# Mutating a minibinder against the MPN domain of PG_0894

The surface covered by the binder was a mostly helical patch on the MPN domain of PG_0894, a UPF0758 protein from Porphyromonas gingivalis. All structures and binding outcomes described here were predicted by computation, and none was measured in an assay.

Target sequence: SITDSRMAYRTISPFLTDLPQEEMWVLLLNQSGKIISMENLSRGGVSETSADVRLIMHKAVSHLASAIILAHNHPSGTVRPSEQDIQLTQRVQKAATLLGFRLNDHLIIGDDGAYFSFADEGLL

Starting binder: SEEEAAKEAINRQIDKEFEVLVKQHEKLEKQLEAVRKKGGGKPGPAGKKEEAALLKQMEKLSREGTALKLKSPD

Structure prediction before any mutation:
């Protein structure tokens, strides 16, 4: 079960380290915090469009997720969230809340084991 | 193609309806928070009734949102 940001990081980081471009992934979780699915949502850029939120919500609803975790990398290796990252996170959180599940965290994966957790930093 | 354009039009309409539900749900969440704060964490009978009514409305919006997402052609 995924219970904190460190566990989420260890699970998803193998898919997001040393990439030449930005990728967004989602972890879909059941009520006990076990992973139902891990899915790549995009390559080549993070977008805050309605289409990105729609895809995330559709996957969560279709899999009957109780919670989700978002993760992406910054090719620069830094972990500071962009304004776009913040806006996407807020939109996903509001949509998840309407649909009856939680956005537990959004991780940004950088270089050398660095990561940023929206939940740890109080941005959720 | 005509088929892809039709799917995009359906998704745009679904997205518009979904955003309305999100905004309505946010309003109810804020009302719920205010009701809970008024009671100092221990609401009386009137506060509990108001809370239950808000939760029922929020649940209805949640079911509508789920139905919209299940209608998506994707």
């Amino acid at each position: 079960s995924i219970t904190d940001s460190r566990m989420a990081y260890r699970t998803i980081s193998p898919f997001l380290t040393d990439l030449p471009q930005e990728e967004m992934w989602v972890l879909l979780l059941n009520q006990s915090g076990k992973i139902i699915s891990m899915e790549n949502l995009s390559r080549g850029g993070v977008s805050e469009t309605s289409a990105d939120v729609r895809l995330i919500m559709h996957k969560a609803v279709s899999h009957l997720a109780s919670a989700i975790i978002l993760a992406h990398n910054h090719p620069s290796g830094t972990v500071r969230p962009s304004e776009q990252d913040i806006q996407l996170t807020q939109r996903v959180q509001k949509a998840a809340t309407l649909l009856g599940f939680r956005l537990n965290d959004h991780l940004i994966i950088g270089d050398d084991g660095a990561y940023f957790s929206f939940a740890d930093e109080g941005l959720l | 193609s005509e088929e892809e354009a039709a799917k995009e039009a359906i998704n745009r309409q679904i997205d518009k309806e979904f955003e309305v539900l999100v905004k309505q749900h946010e309003k109810l969440e804020k009302q719920l928070e205010a009701v809970r704060k008024k009671g100092g964490g221990k609401p009386g009978p009137a506060g509990k009734k108001e809370e239950a009514a808000l939760l029922k409305q929020m649940e209805k919006l949640s079911r509508e949102g789920t139905a919209l997402k299940l209608k998506s052609p994707d």

One target helix presented R54, M57, H58 and V61, and another R91, K94, A95, T97, L98 and L99, mixing greasy side chains with basic ones. The 74-residue binder laid two helices against them. Each mutant was made from, and compared with, the running best, initially the starting design.

1. D15M replaced an aspartate in the binder's first helix that formed a salt bridge with target R54. Predicted affinity fell sharply, and the mutant was dropped. It could not be placed reliably on the target, perhaps because this design depended on that charge pair to hold its position.

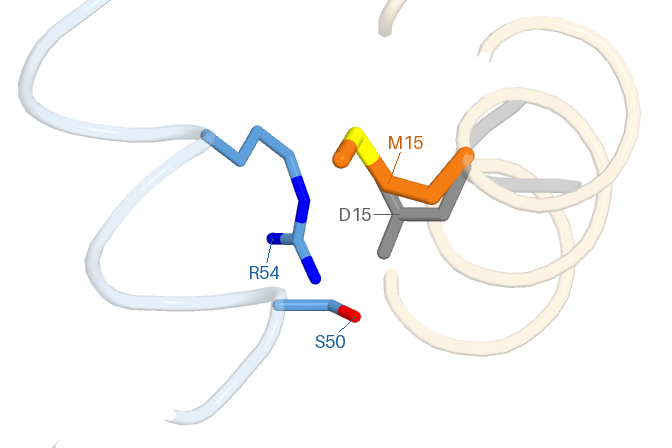
D15M beside target S50 and R54, with the old side chain gray, the new one orange and target residues blue. Each close-up shows one of several predicted models, with close polar atoms joined by dashes; some don't hold up in repeat predictions, and the text doesn't count them.

2. V22F enlarged a binder valine that rested against target K94 and L98. The mutation was predicted to be strongly deleterious and was not kept. No convincing complex emerged, suggesting that the ring did not fit as the helix then lay.

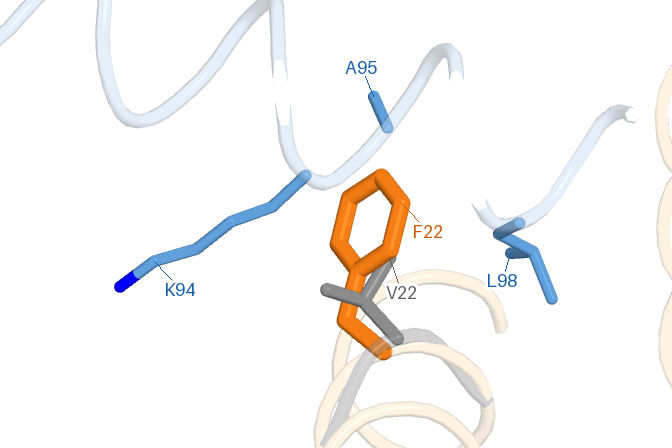
V22F with target K94, A95 and L98.

3. D15Q/F18Y/S72D/D74P altered the binder's partner for target R54, the phenylalanine covering target A95, L98 and L99, and two tail residues with little or no contact. The modelled interface deteriorated badly, leaving no dependable placement, and the set was discarded. A lost charge or a hydroxyl among greasy residues could each have been responsible.

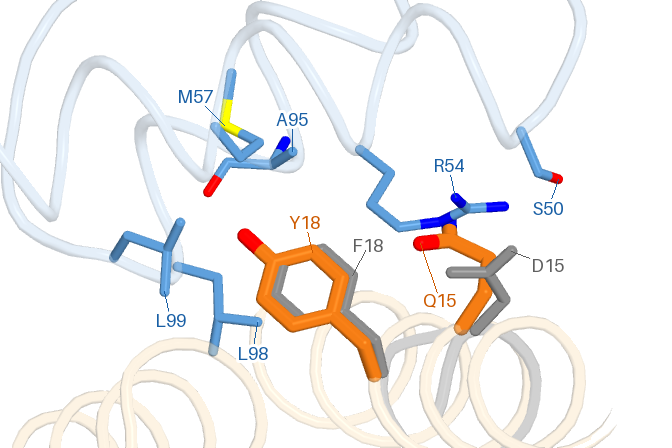
F18Y and D15Q with target R54, M57, A95, L98 and L99.

4. E19D shortened a binder glutamate that only grazed target R91. Predicted affinity was essentially unchanged, and the running best stood. The aspartate made no lasting contact, so the original touch had probably contributed little.

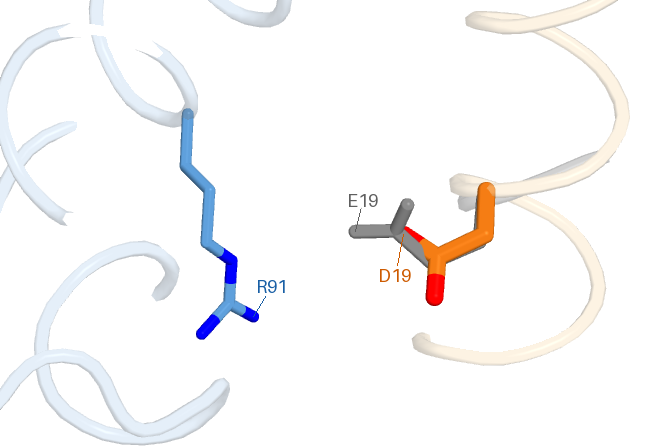
E19D near target R91.

5. E19I/E26L/L61V/L70K changed binder E26, which paired with target K94, and L70, which lay against target V61; E19 and L61 had only brushed target R91 and L98. The modelled interaction became much weaker, with no trustworthy binding mode, and the mutant was set aside. Removing acids and adding a lysine plausibly suited this basic surface poorly, though no mutation was isolated.

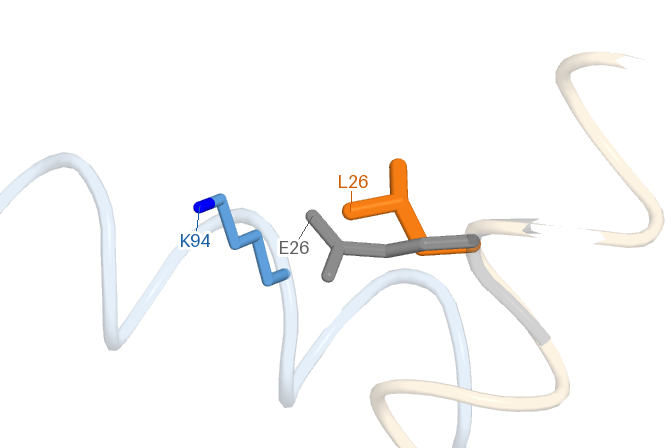
E26L beside target K94.

6. F18Y/E19R/H25F/E26L ran along the binder's first helix, where F18 covered target A95, L98 and L99, E19 skimmed R91, H25 met T97 and L98, and E26 paired with K94. Predicted affinity was far lower, so none was retained. The position on the target became uncertain. Repulsion from the new arginine was one possible cause among several.

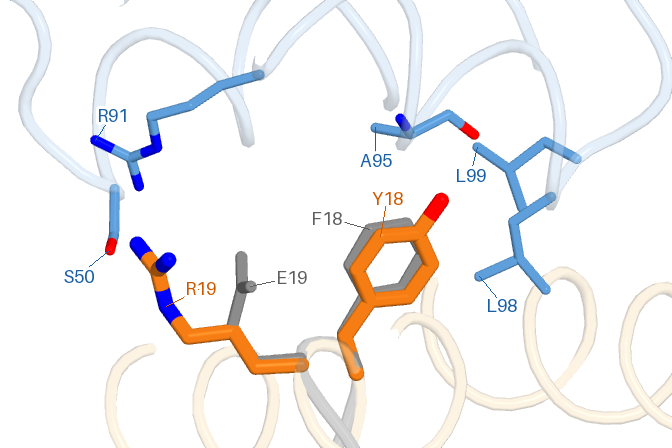
F18Y and E19R with target R91, A95, L98 and L99.

7. G65A added a methyl group in the binder's second helix, where glycine just reached target L98 and L99. The modelled interface deteriorated, and glycine stayed. The alanine did nestle against L98, but binder V22 lost contact with target K94. Even a small side chain here may have hindered the helices from seating closely.

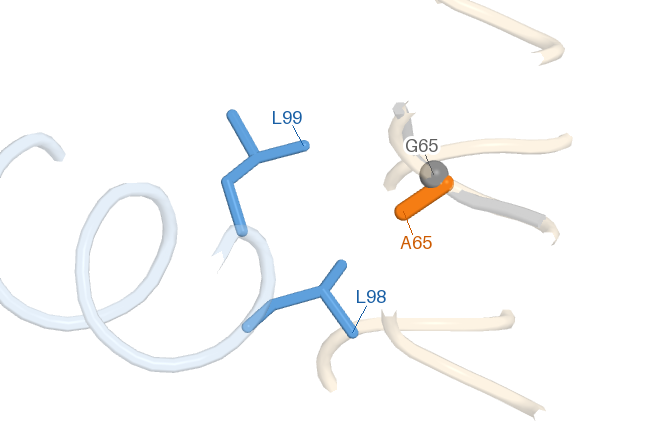
G65A with target L98 and L99.

8. E29L replaced a binder glutamate in marginal contact with target T97. Predicted affinity dropped steeply, and the mutation was rejected. No reliable complex was obtained, which so faint a contact did not explain; the negative charge may have mattered near this basic patch.

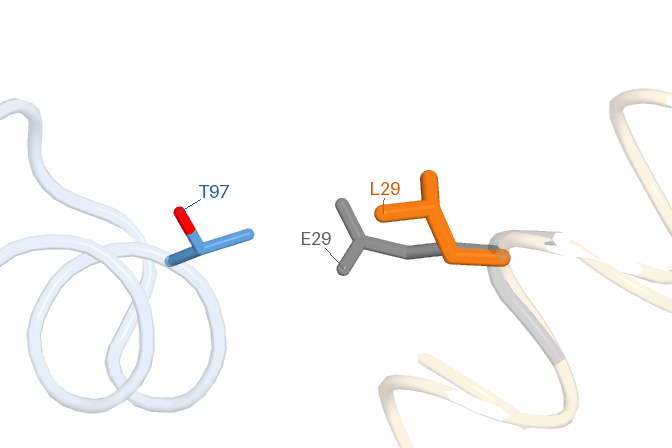
E29L near target T97.

9. D74P changed the binder's last residue, which had no persistent contact with the target. Predicted affinity rose, and this mutant became the running best. The proline leaned against target H58, probably giving the tail a small nonpolar foothold.

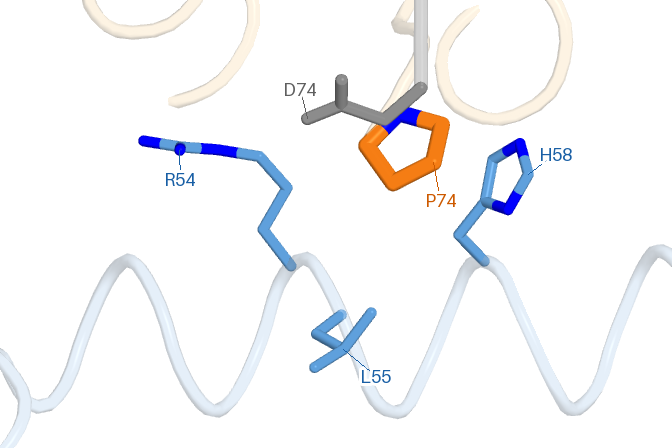
D74P with target R54, L55 and H58.

10. K69R exchanged a second-helix lysine that lay along target M57. The modelled interaction got stronger, and R69 was carried forward with P74. The arginine kept M57 and also reached target R54. With the charge unchanged, the gain likely came from its greater reach and broad, flat tip.

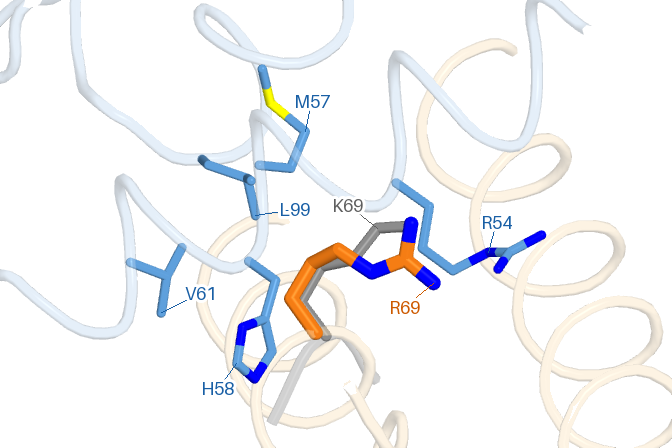
K69R with target R54, M57, H58, V61 and L99.

11. D15M again removed the binder's salt bridge from position 15 to target R54, now alongside R69 and P74. Predicted affinity was lower, and D15 remained. The binder shifted, with M15 against target M57 and H58, while binder E8, I14 and F18 gained H58, V61 and M57, respectively. Salt bridges from binder E8 to R54 and E19 to R91, both present in the running best, were lost, as was N11's contact with R54. The new packing apparently did not repay those losses.

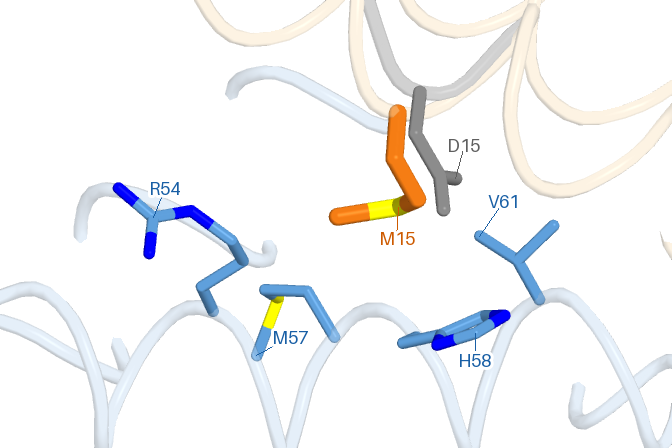
D15M with target R54, M57, H58 and V61.

12. E26D shortened the binder glutamate paired with target K94. The mutation was predicted to be neutral and was not adopted. Aspartate preserved the salt bridge, suggesting that charge mattered more than length. Elsewhere, binder V22 gained target A95 and binder E8 lost its pairing with R54.

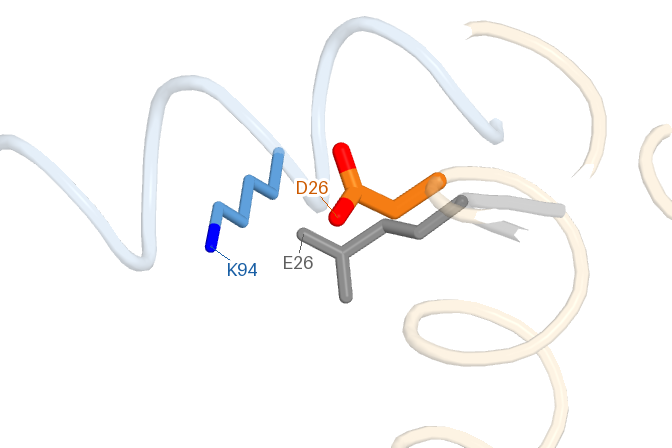
E26D beside target K94.

13. E8D/D15E/E19I/L70F altered binder E8 and D15, both paired with target R54, along with E19, paired with R91, and L70, which touched V61. E8 also sat near the like charge of target E48. Predicted affinity fell a long way, and the running best was unchanged. No credible placement was found, possibly because so many charge pairs were disturbed together.

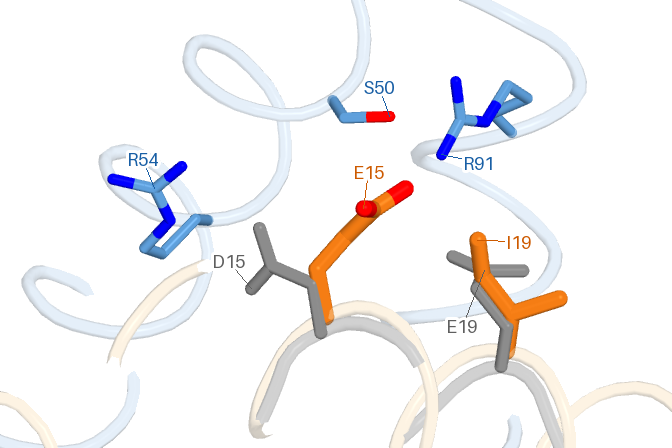
D15E and E19I with target S50, R54 and R91.

14. F18Y/E26D/G65V/T66S involved binder F18 and G65, both facing target L98 and L99, the K94 partner E26, and T66, which brushed target V61 and L99. The combination was predicted to be severely deleterious and was abandoned, having no well-defined position on the target. Since E26D alone had been neutral and G65A deleterious, crowding by valine was a reasonable suspect, as was the tyrosine hydroxyl.

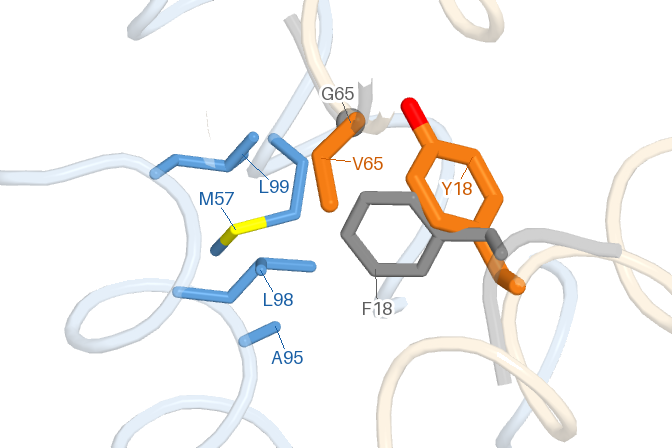
F18Y and G65V with target M57, A95, L98 and L99.

15. D15M/V22F/H25Y/E29D remodelled the binder's first helix. D15 had paired with target R54, V22 had touched K94 and L98, H25 had met T97 and L98, and E29 had grazed T97. The modelled interface improved, and all four entered the running best. The binder shifted much as in mutant 11, trading the same peripheral salt bridges for contacts with target H58 and V61. M15 lay across target R54, M57 and H58, with a backbone hydrogen bond to R54. F22 spread over V53, R91, K94, A95 and L98, Y25 covered K94 and L98, and D29 paired with K94. D15M and V22F had each been predicted to be deleterious alone, so the shift may have made room for a ring that in turn made it worthwhile. No single mutation could be credited.

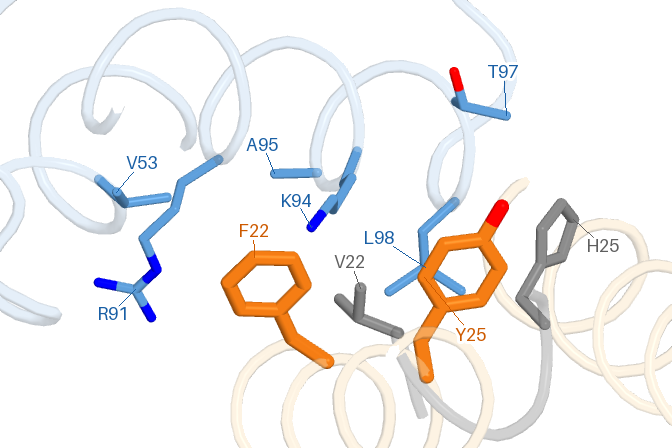
V22F and H25Y with target V53, R91, K94, A95, T97 and L98.

16. E26D was revisited, with binder E26 now forming its salt bridge to target R91. Predicted affinity held about level, and glutamate was retained. The aspartate paired with both R91 and K94 without evident gain, again suggesting that either acid would serve.

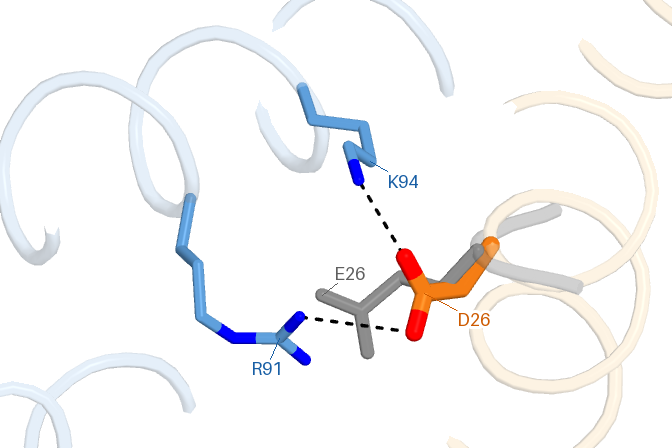
E26D with target R91 and K94.

17. M15K put a positive charge in place of the binder methionine spanning target R54, M57 and H58. The modelled interaction was far weaker, and methionine stayed. The binder adopted a different orientation, with K15 against target L64. Lysine was probably unwelcome beside R54 and a poor cover for M57.

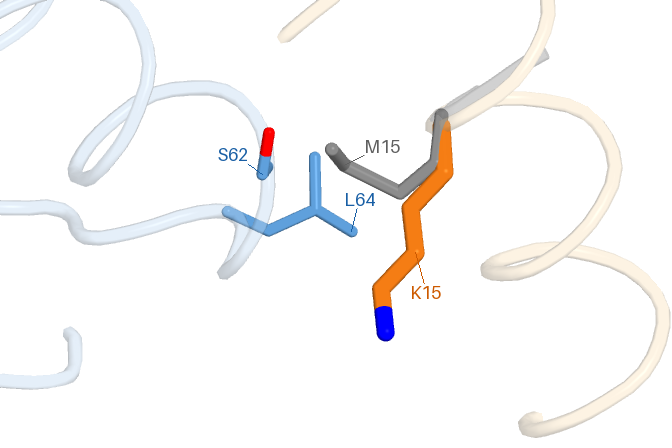
M15K with target S62 and L64.

18. M15S/F18Y/E19F/G65V changed binder M15, over target R54, M57 and H58; F18, over M57, A95, L98 and L99; E19, now paired with R54; and G65, close to L98 and L99. Predicted affinity was much lower, and the mutant was discarded. It found no secure placement, plausibly because nonpolar packing and a salt bridge were disturbed at once.

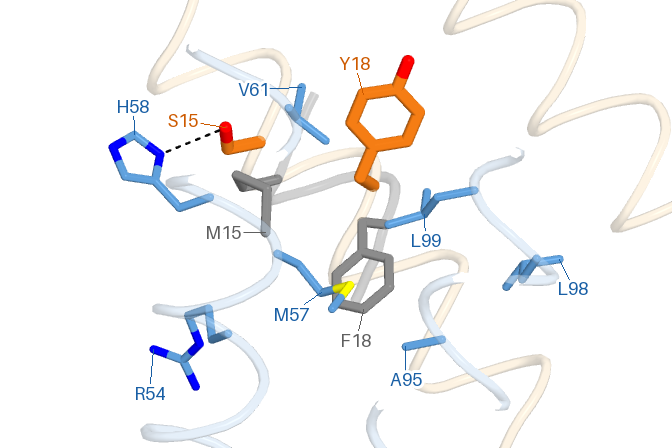
F18Y and M15S with target R54, M57, H58, V61, A95, L98 and L99.

The overall best was mutant 15, carrying D15M/V22F/H25Y/E29D/K69R/D74P. Its interface was modelled with confidence, and its predicted affinity was far higher than that of the starting design.

Final binder: SEEEAAKEAINRQIMKEFEVLFKQYEKLDKQLEAVRKKGGGKPGPAGKKEEAALLKQMEKLSREGTALRLKSPP

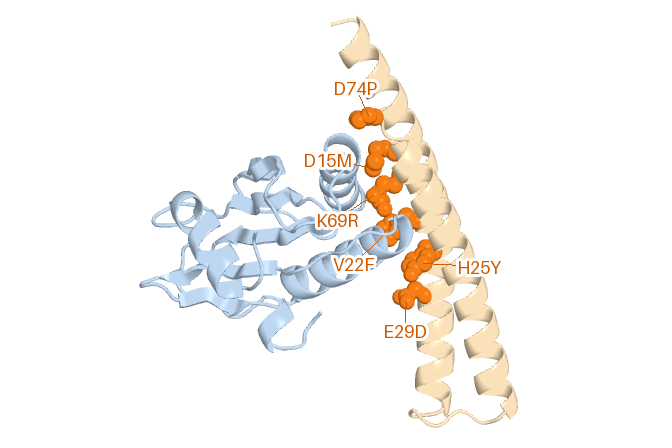
The final complex, with the target pale blue, the binder pale orange and side chains that differ from the start as orange spheres.

The predictions favored a nonpolar centre edged with acids. Binder M15, F18, L21, F22 and Y25 covered the patch around target M57, A95, L98 and L99, with I14 against V61. The methionine at 15 and the ring at 22 were favored only together with Y25 and D29, so they were best regarded as a set. At the rim, binder E19, E26 and D29 met target R54, R91 and K94, respectively, and either acid served at 26.

On the second helix, the models preferred glycine at 65 and arginine at 69, which ended up hydrogen bonding to the backbone of target L99 and G100. Binder S62 and S72 bonded to the backbone of target T97 and V61. Proline at 74 was predicted to be beneficial when introduced, although its H58 contact was not among the final ones.

The predictions argued against lysine at 15, added bulk at 65 and replacing rim acids with greasy residues. Every mutant containing F18Y also fared badly, but it was never tried alone, so keeping phenylalanine was simply the cautious choice.